The target, a pentapeptide repeat-containing protein from Azospirillum: MSESFRSPDGHQAAPAERRRPSDEALDAVLAAHRLWLESVGREGRQADLRHADLSGRSLWRANLRRARFDGCDLRGADLDHADASGANFDGACLEWASLWNARLGKARLCQADLRNANLDHADLSGANLSEADCTEASLWGARLHGADLRTATGLIGDQLANALGDPDTRLPDRREA

The starting design, a 73-residue minibinder: MSLEELEELSKMTDEEVKGKSIEELEKALEVAKYLLKKYPELEKIGLPMPGNKDQYGVGSWIWYLKKVLHEKQ

Backbone model:
């Protein structure tokens, strides 16, 4: 922590700080998670990174299947090529994160902040993006088959025209978008 | 406007790109947007972005330039 405490003003308590794991701690969490996946839950431990500060971190090619990222700060994080199928990002901040070519099949992204995220070529098949903010998100070649985007905000026609969907893709009402 | 402007940026380091003026980067962003709109097939052409090993299409170049501009402001 720096030598100074920065309070926004004199009548507010200091903001609650997110926990930012060391590189070693994060590696240990991911190693235990791989064991948990391989053992079908009998050994290891499901990654629990809820409310963690992972801003700017590299999770490049990480195996994040069914990991818990609820409320996590992933601003500017690198998740390119990560496998986050079935992972939970509800309420996570992914602003300016890169998820290029990531697997997010059936992931939960409810109320996630995806502003300015790079989701090009990401697999979002079956993902739940209810109430996600997709303002300025890039979706070139993203797979949206079966995804639920009905209450997602900030999506405009250009973003959606560049993505790949099917009849099961649930899109926002044009009047609401 | 041409793909050559983006190709020149792809040869630079991340630091060199971030050292360009806001005006130069805004011009590059306009070029990228124009190229993607006019020639969507360019999304299949890979250009390395500074500081990244992957070959990215023009859509991801738009993302990168927006990110650099955001960080400079």
């Amino acid at each position: 922590m720096s030598e100074s405490f920065r309070s926004p003003d004199g009548h507010q308590a200091a903001p609650a700080e997110r926990r930012r794991p060391s590189d070693e701690a994060l590696d240990a969490v991911l190693a235990a998670h791989r064991l948990w996946l391989e053992s079908v839950g009998r050994e290891g431990r499901q990654a629990d990174l809820r409310h963690a500060d992972l801003s700017g971190r590299s999770l490049w090619r990480a195996n994040l299947r069914r990991a818990r990222f609820d409320g996590c700060d992933l601003r500017g994080a690198d998740l390119d090529h990560a496998d986050a199928s079935g992972a939970n990002f509800d309420g996570a901040c992914l602003e300016w994160a890169s998820l290029w070519n990531a697997r997010l099949g059936k992931a939960r992204l409810c109320q996630a902040d995806l502003r300015n995220a790079n989701l090009d070529h990401a697999d979002l098949s079956g993902a739940n993006l209810s109430e996600a903010d997709c303002t300025e998100a890039s979706l070139w070649g993203a797979r949206l088959h079966g995804a639920d985007l009905r209450t997602a905000t900030g999506l405009i026609g250009d973003q959606l025209a560049n993505a790949l969907g099917d009849p099961d893709t649930r899109l926002p009402d044009r009047r609401e978008a | 406007m041409s793909l050559e402007e983006l190709e020149e940026l792809s040869k630079m380091t991340d630091e060199e790109v971030k050292g360009k003026s806001i005006e130069e980067l805004e011009k590059a962003l306009e070029v990228a947007k124009y190229l993607l709109k006019k020639y969507p097939e360019l999304e299949k052409i890979g250009l390395p972005m500074p500081g990244n090993k992957d070959q990215y299409g023009v859509g991801s170049w738009i993302w990168y330039l927006k990110k650099v501009l955001h960080e400079k402001q």

The site lies in target loops, where tryptophans W60, W96, W100 and W140 mingle with histidines, asparagines and the acidic D80, D120 and E136. The binder meets it with helices 3 to 5 and the loop before helix 5. Every structure, gain, loss and neutral effect here is a computational estimate, not a measurement. Each step modifies the baseline, the best design so far.

## Step 1

What do D54F, K66Q and H70Y do to the binder?

Prediction: A large predicted loss, with no reliable placement on the target. Previously, D54 hydrogen-bonds to target H81, K66 forms a salt bridge with target E136, and both K66 and H70 rest against target W96. Disturbing any of these could contribute.

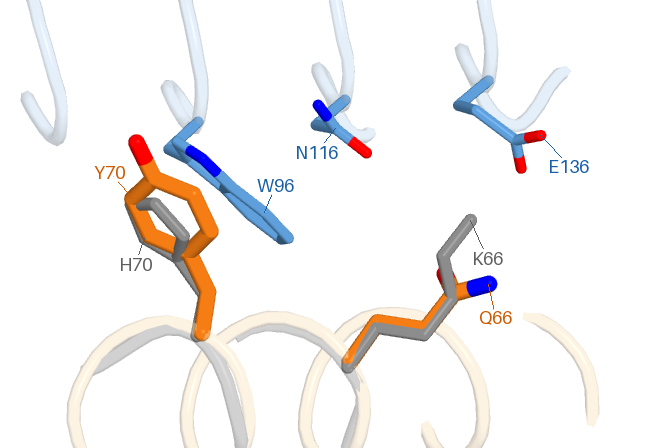
H70Y and K66Q overlaid on the earlier pose near target W96, N116 and E136, with old side chains gray, new ones orange and target residues blue. Here and below, any dashes link polar atoms that lie close in one sampled model; the text goes by what most predictions agree on, which may be fewer bonds.

## Step 2

How do L36F, G59A and K67R fare together?

Prediction: Predicted binding is weaker. All three enlarge side chains facing target W140 or W96, so crowding is possible, but the modelled complex is too uncertain to tell.

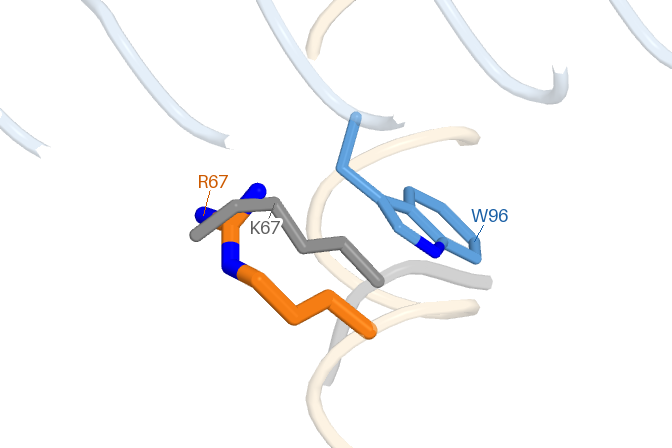
K67R overlaid on the earlier pose beside target W96.

## Step 3

What follows from D54W in the binder's loop?

Prediction: The change is predicted to be harmless, but is not kept. Tryptophan gives up the hydrogen bond to target H81 and only grazes target W100. Removing a negative charge near target D80 may compensate.

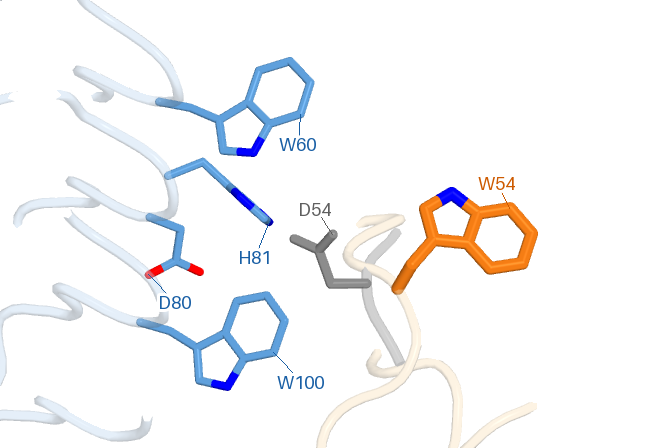
D54W with target W60, D80, H81 and W100.

## Step 4

Does P40I in helix 4 matter?

Prediction: It is predicted to weaken binding. The baseline's proline has no consistent target contact and the variant cannot be placed reliably, so contacts do not explain this. Proline may help shape the helix.

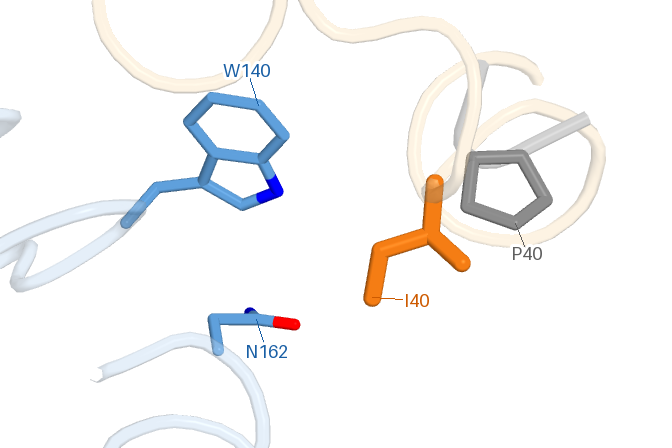
P40I with target W140 and N162.

## Step 5

What does the loop change Y56I do?

Prediction: Predicted binding is about the same, and the baseline stays. Isoleucine still lies against target W100 but loses tyrosine's hydrogen bond to target D80. Binder D54 also no longer sits close to that acid, perhaps offsetting the loss.

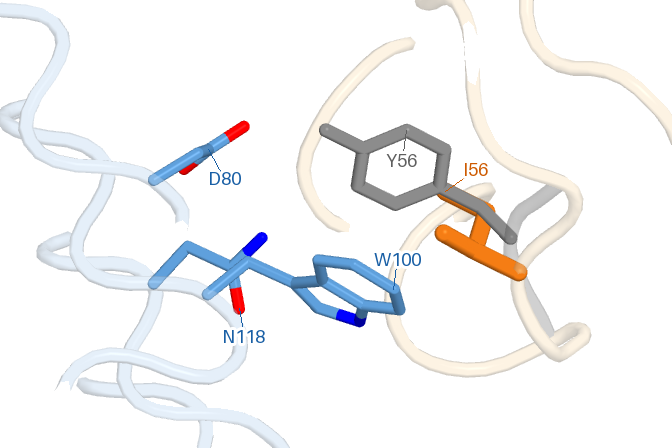
Y56I with target D80, W100 and N118.

## Step 6

What about E43D, S60A and K66F?

Prediction: The set is predicted to be very harmful, leaving no dependable bound structure. Alanine lacks the hydroxyl that S60 offers target N118 and D120, phenylalanine cannot pair with the charge of target E136, and aspartate may fall short of target H121. Their separate costs are unresolved.

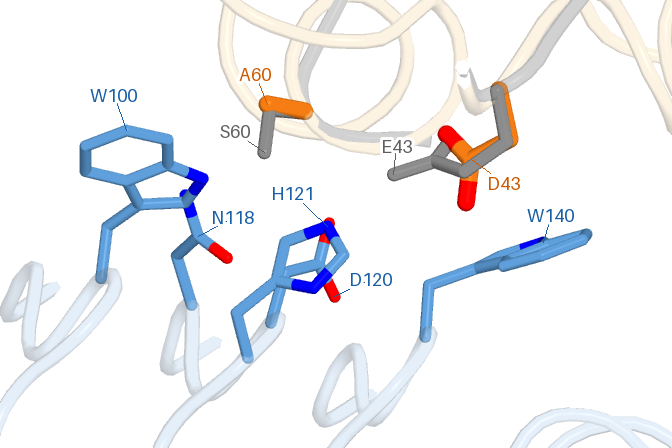
E43D and S60A overlaid on the earlier pose near target W100, N118, D120, H121 and W140.

## Step 7

How does the binder respond to D54L, W63R and K67R?

Prediction: Predicted binding is far weaker, and the new contacts are uncertain. In the baseline, W63 of helix 5 nestles against target W96, S98 and N118 and hydrogen-bonds to the backbone of target N116. Losing that broad ring is a plausible cause, though it is not tested alone.

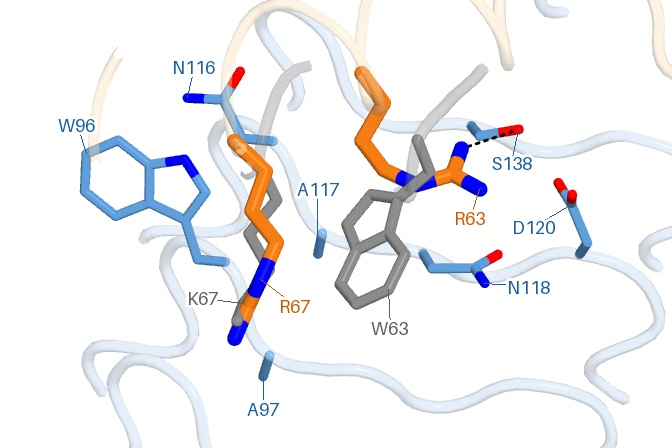
W63R and K67R with target residues including W96, N116 and N118.

## Step 8

What is the effect of Y56T?

Prediction: A neutral predicted effect, so tyrosine stays. Threonine only brushes target W100, while binder Q55 settles against that ring. Binder S60 loses its bond to target N118, and binder W63 its contact with target W96. Less repulsion between binder D54 and target D80 may help balance this.

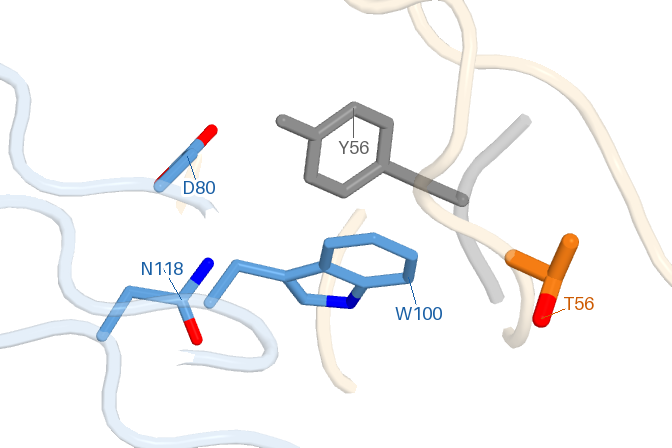
Y56T with target D80, W100 and N118.

## Step 9

How does Y56K compare with the baseline?

Prediction: Predicted binding is far stronger, and this becomes the baseline. Lysine keeps the contact with target W100 and replaces the hydrogen bond to target D80 with a salt bridge. Since tyrosine, isoleucine and threonine perform alike, the positive charge probably makes the difference.

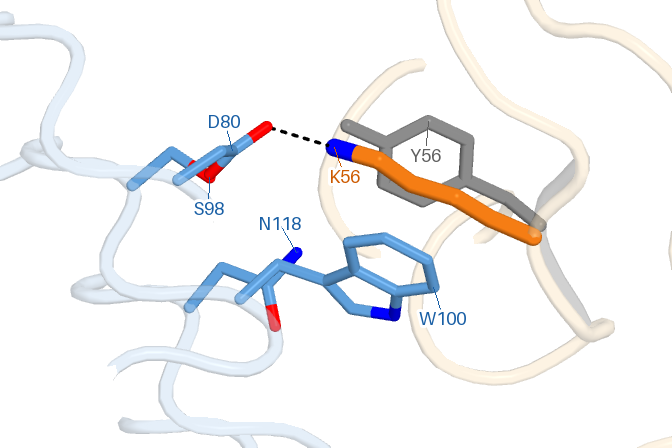
Y56K with target D80, S98, W100 and N118.

## Step 10

What comes of L36W, E43M and W63S?

Prediction: They are predicted to weaken binding greatly, and no clear binding arrangement emerges. Serine cannot fill the space W63 occupies beside target W96, while the other changes alter side chains lying on target W140. Any of them could be responsible.

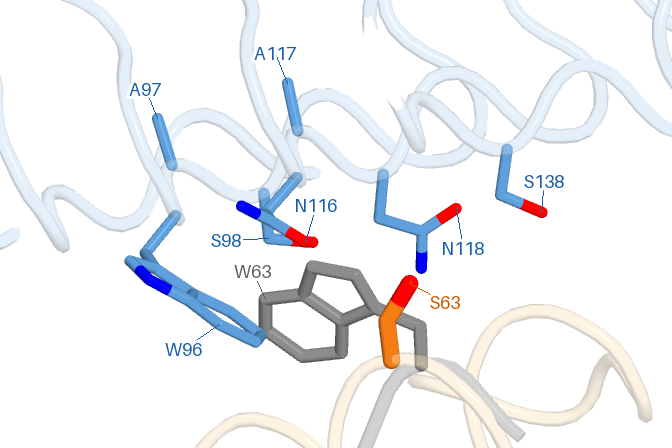
W63S overlaid on the earlier pose near target residues including W96, S98, N116 and N118.

## Step 11

What does E43D do alone?

Prediction: A large predicted loss. This helix 4 residue still touches target W140 and remains near the like charge of target D120, but its hydrogen bond to target H121 disappears. The shorter acid apparently keeps the repulsion while losing a compensating bond.

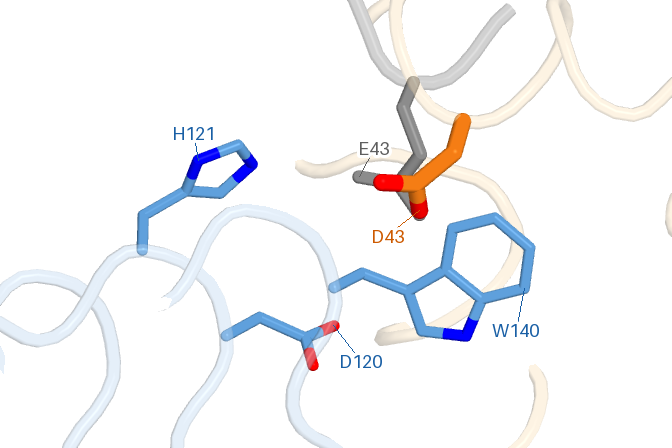
E43D with target D120, H121 and W140.

## Step 12

How do E43R, K53F and K56I fare?

Prediction: Predicted binding is much weaker, with the binder's position unresolved. Isoleucine cannot keep the salt bridge to target D80, a likely cost. Arginine may also fit poorly beside target H121, while the replaced K53 has no regular contact to lose.

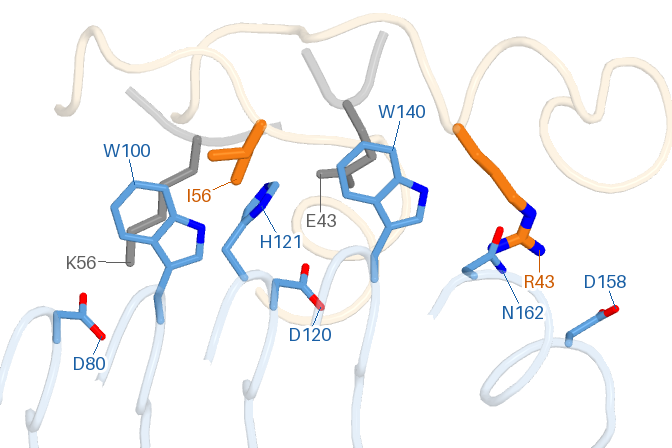
K56I and E43R with target residues including D80, W100, D120, H121 and W140.

## Step 13

What happens with K67Y in helix 5?

Prediction: It is predicted to be very harmful. Both lysine and tyrosine lie against target W96, so the contacts do not explain the loss. Lysine's charge or flexibility may suit that ring better.

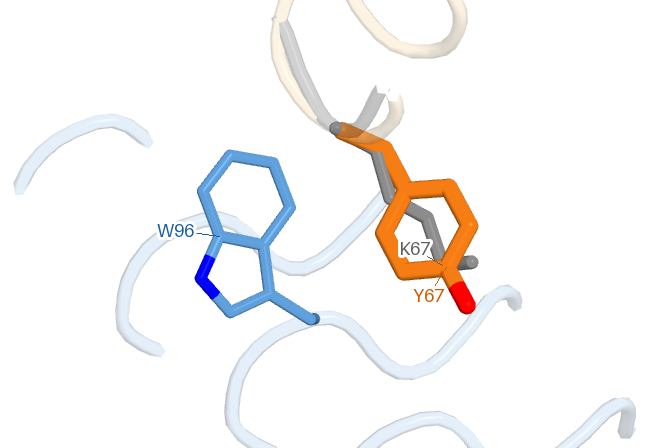
K67Y beside target W96.

## Step 14

And with K67T?

Prediction: Another large predicted loss, this time without a trustworthy bound structure. Short, branched threonine may not reach target W96 as lysine does. Like tyrosine, it also removes a positive charge facing an acidic site.

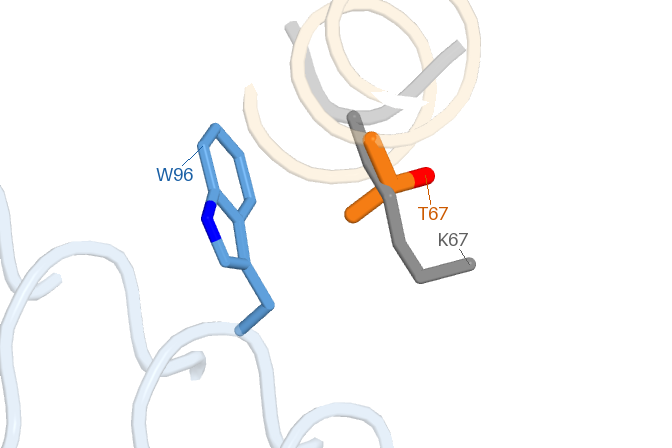
K67T beside target W96.

## Step 15

What follows from G59S in helix 5?

Prediction: A large predicted gain, carried into the baseline. Glycine makes only glancing contact with target D120 and S138. Serine hydrogen-bonds to target D120 and fits against target W140, suggesting that a small polar side chain fills unused space.

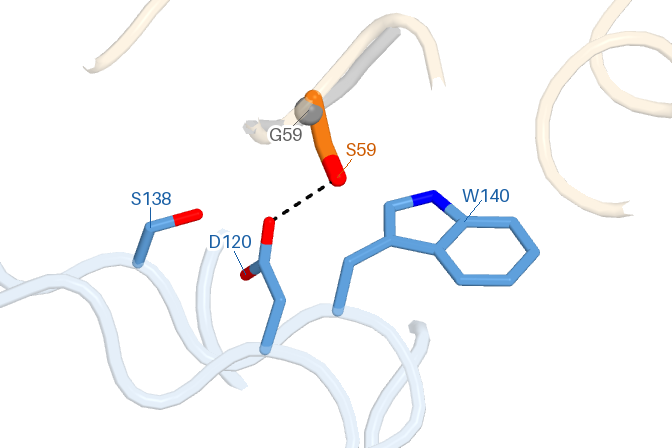
G59S with target D120, S138 and W140.

## Step 16

What do D54N, S59T and S60N do together?

Prediction: Predicted binding is far weaker, and the complex is poorly defined. In the baseline, both serines hydrogen-bond to target D120, and S60 also bonds to target W100 and N118. Larger side chains may disrupt this network, though the change at 54, beside target H81, could contribute.

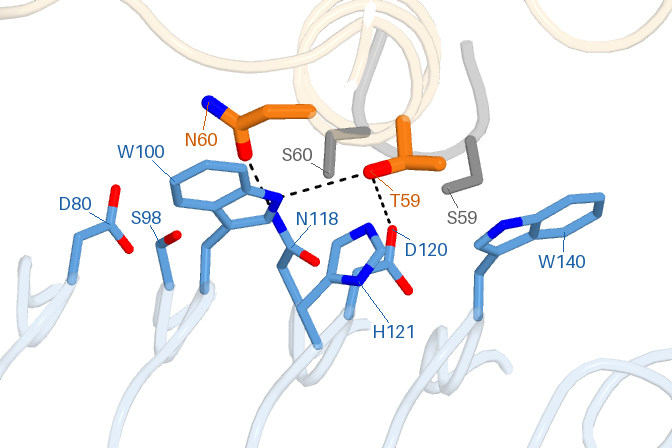
S59T and S60N with target residues including W100, N118, D120 and W140.

## Step 17

What comes of E43Y, N52S and Q55W?

Prediction: They are predicted to strengthen binding, and all are kept. Tyrosine removes an acid near target D120, lies against target H121, W140 and G141, and makes a backbone hydrogen bond with H121. In the binder's loop, S52 newly skims target D80, while W55, like the glutamine before it, hardly meets target W100. The contacts point toward Y43, but no variant isolates it.

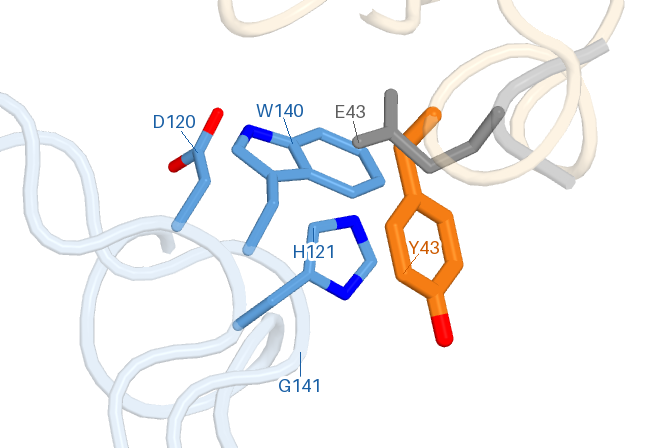
E43Y with target D120, H121, W140 and G141.

## The resulting design

The best variant in the series carries E43Y, N52S, Q55W, Y56K and G59S. Its predicted binding is far stronger than the starting design's, and its interface is modelled with confidence.

Its sequence: MSLEELEELSKMTDEEVKGKSIEELEKALEVAKYLLKKYPELYKIGLPMPGSKDWKGVSSWIWYLKKVLHEKQ

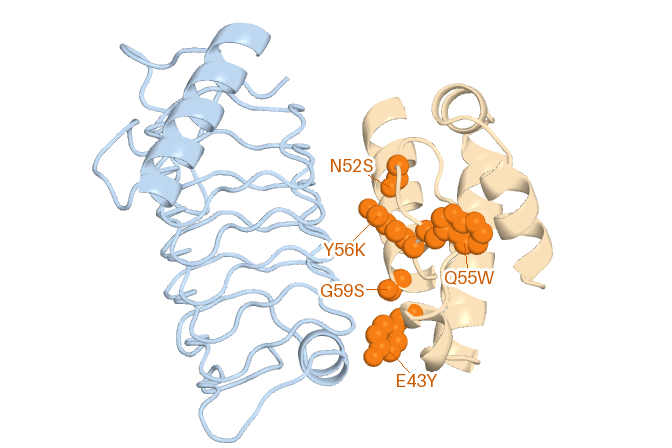
The whole final complex, with the target pale blue, the binder pale orange and side chains that differ from the start as orange spheres.

## What this target wants

The predictions favor side chains that lie against the target's tryptophans while pairing with nearby acids. The clearest cases are lysine at binder position 56, meeting target W100 and D80, and serine at 59, meeting target W140 and D120.

Elsewhere in helix 5, they favor keeping the small, hydrogen-bonding S60, along with W63, K66, K67 and H70 around target W96, where K66 also pairs with target E136. Of these, only K67 is tested alone. Binder L36, P40 and Y43 offer nonpolar surface to target W140, while binder K53 and D54 reach target W60.

Position 54 tolerates tryptophan, and 56 accepts isoleucine or threonine in place of tyrosine, but without predicted gain. The predictions argue against aspartate at 43, isoleucine at 40, and tyrosine or threonine at 67. With less certainty, because the changes come in groups, they also discourage replacing W63 or K66, or enlarging the serines at 59 and 60.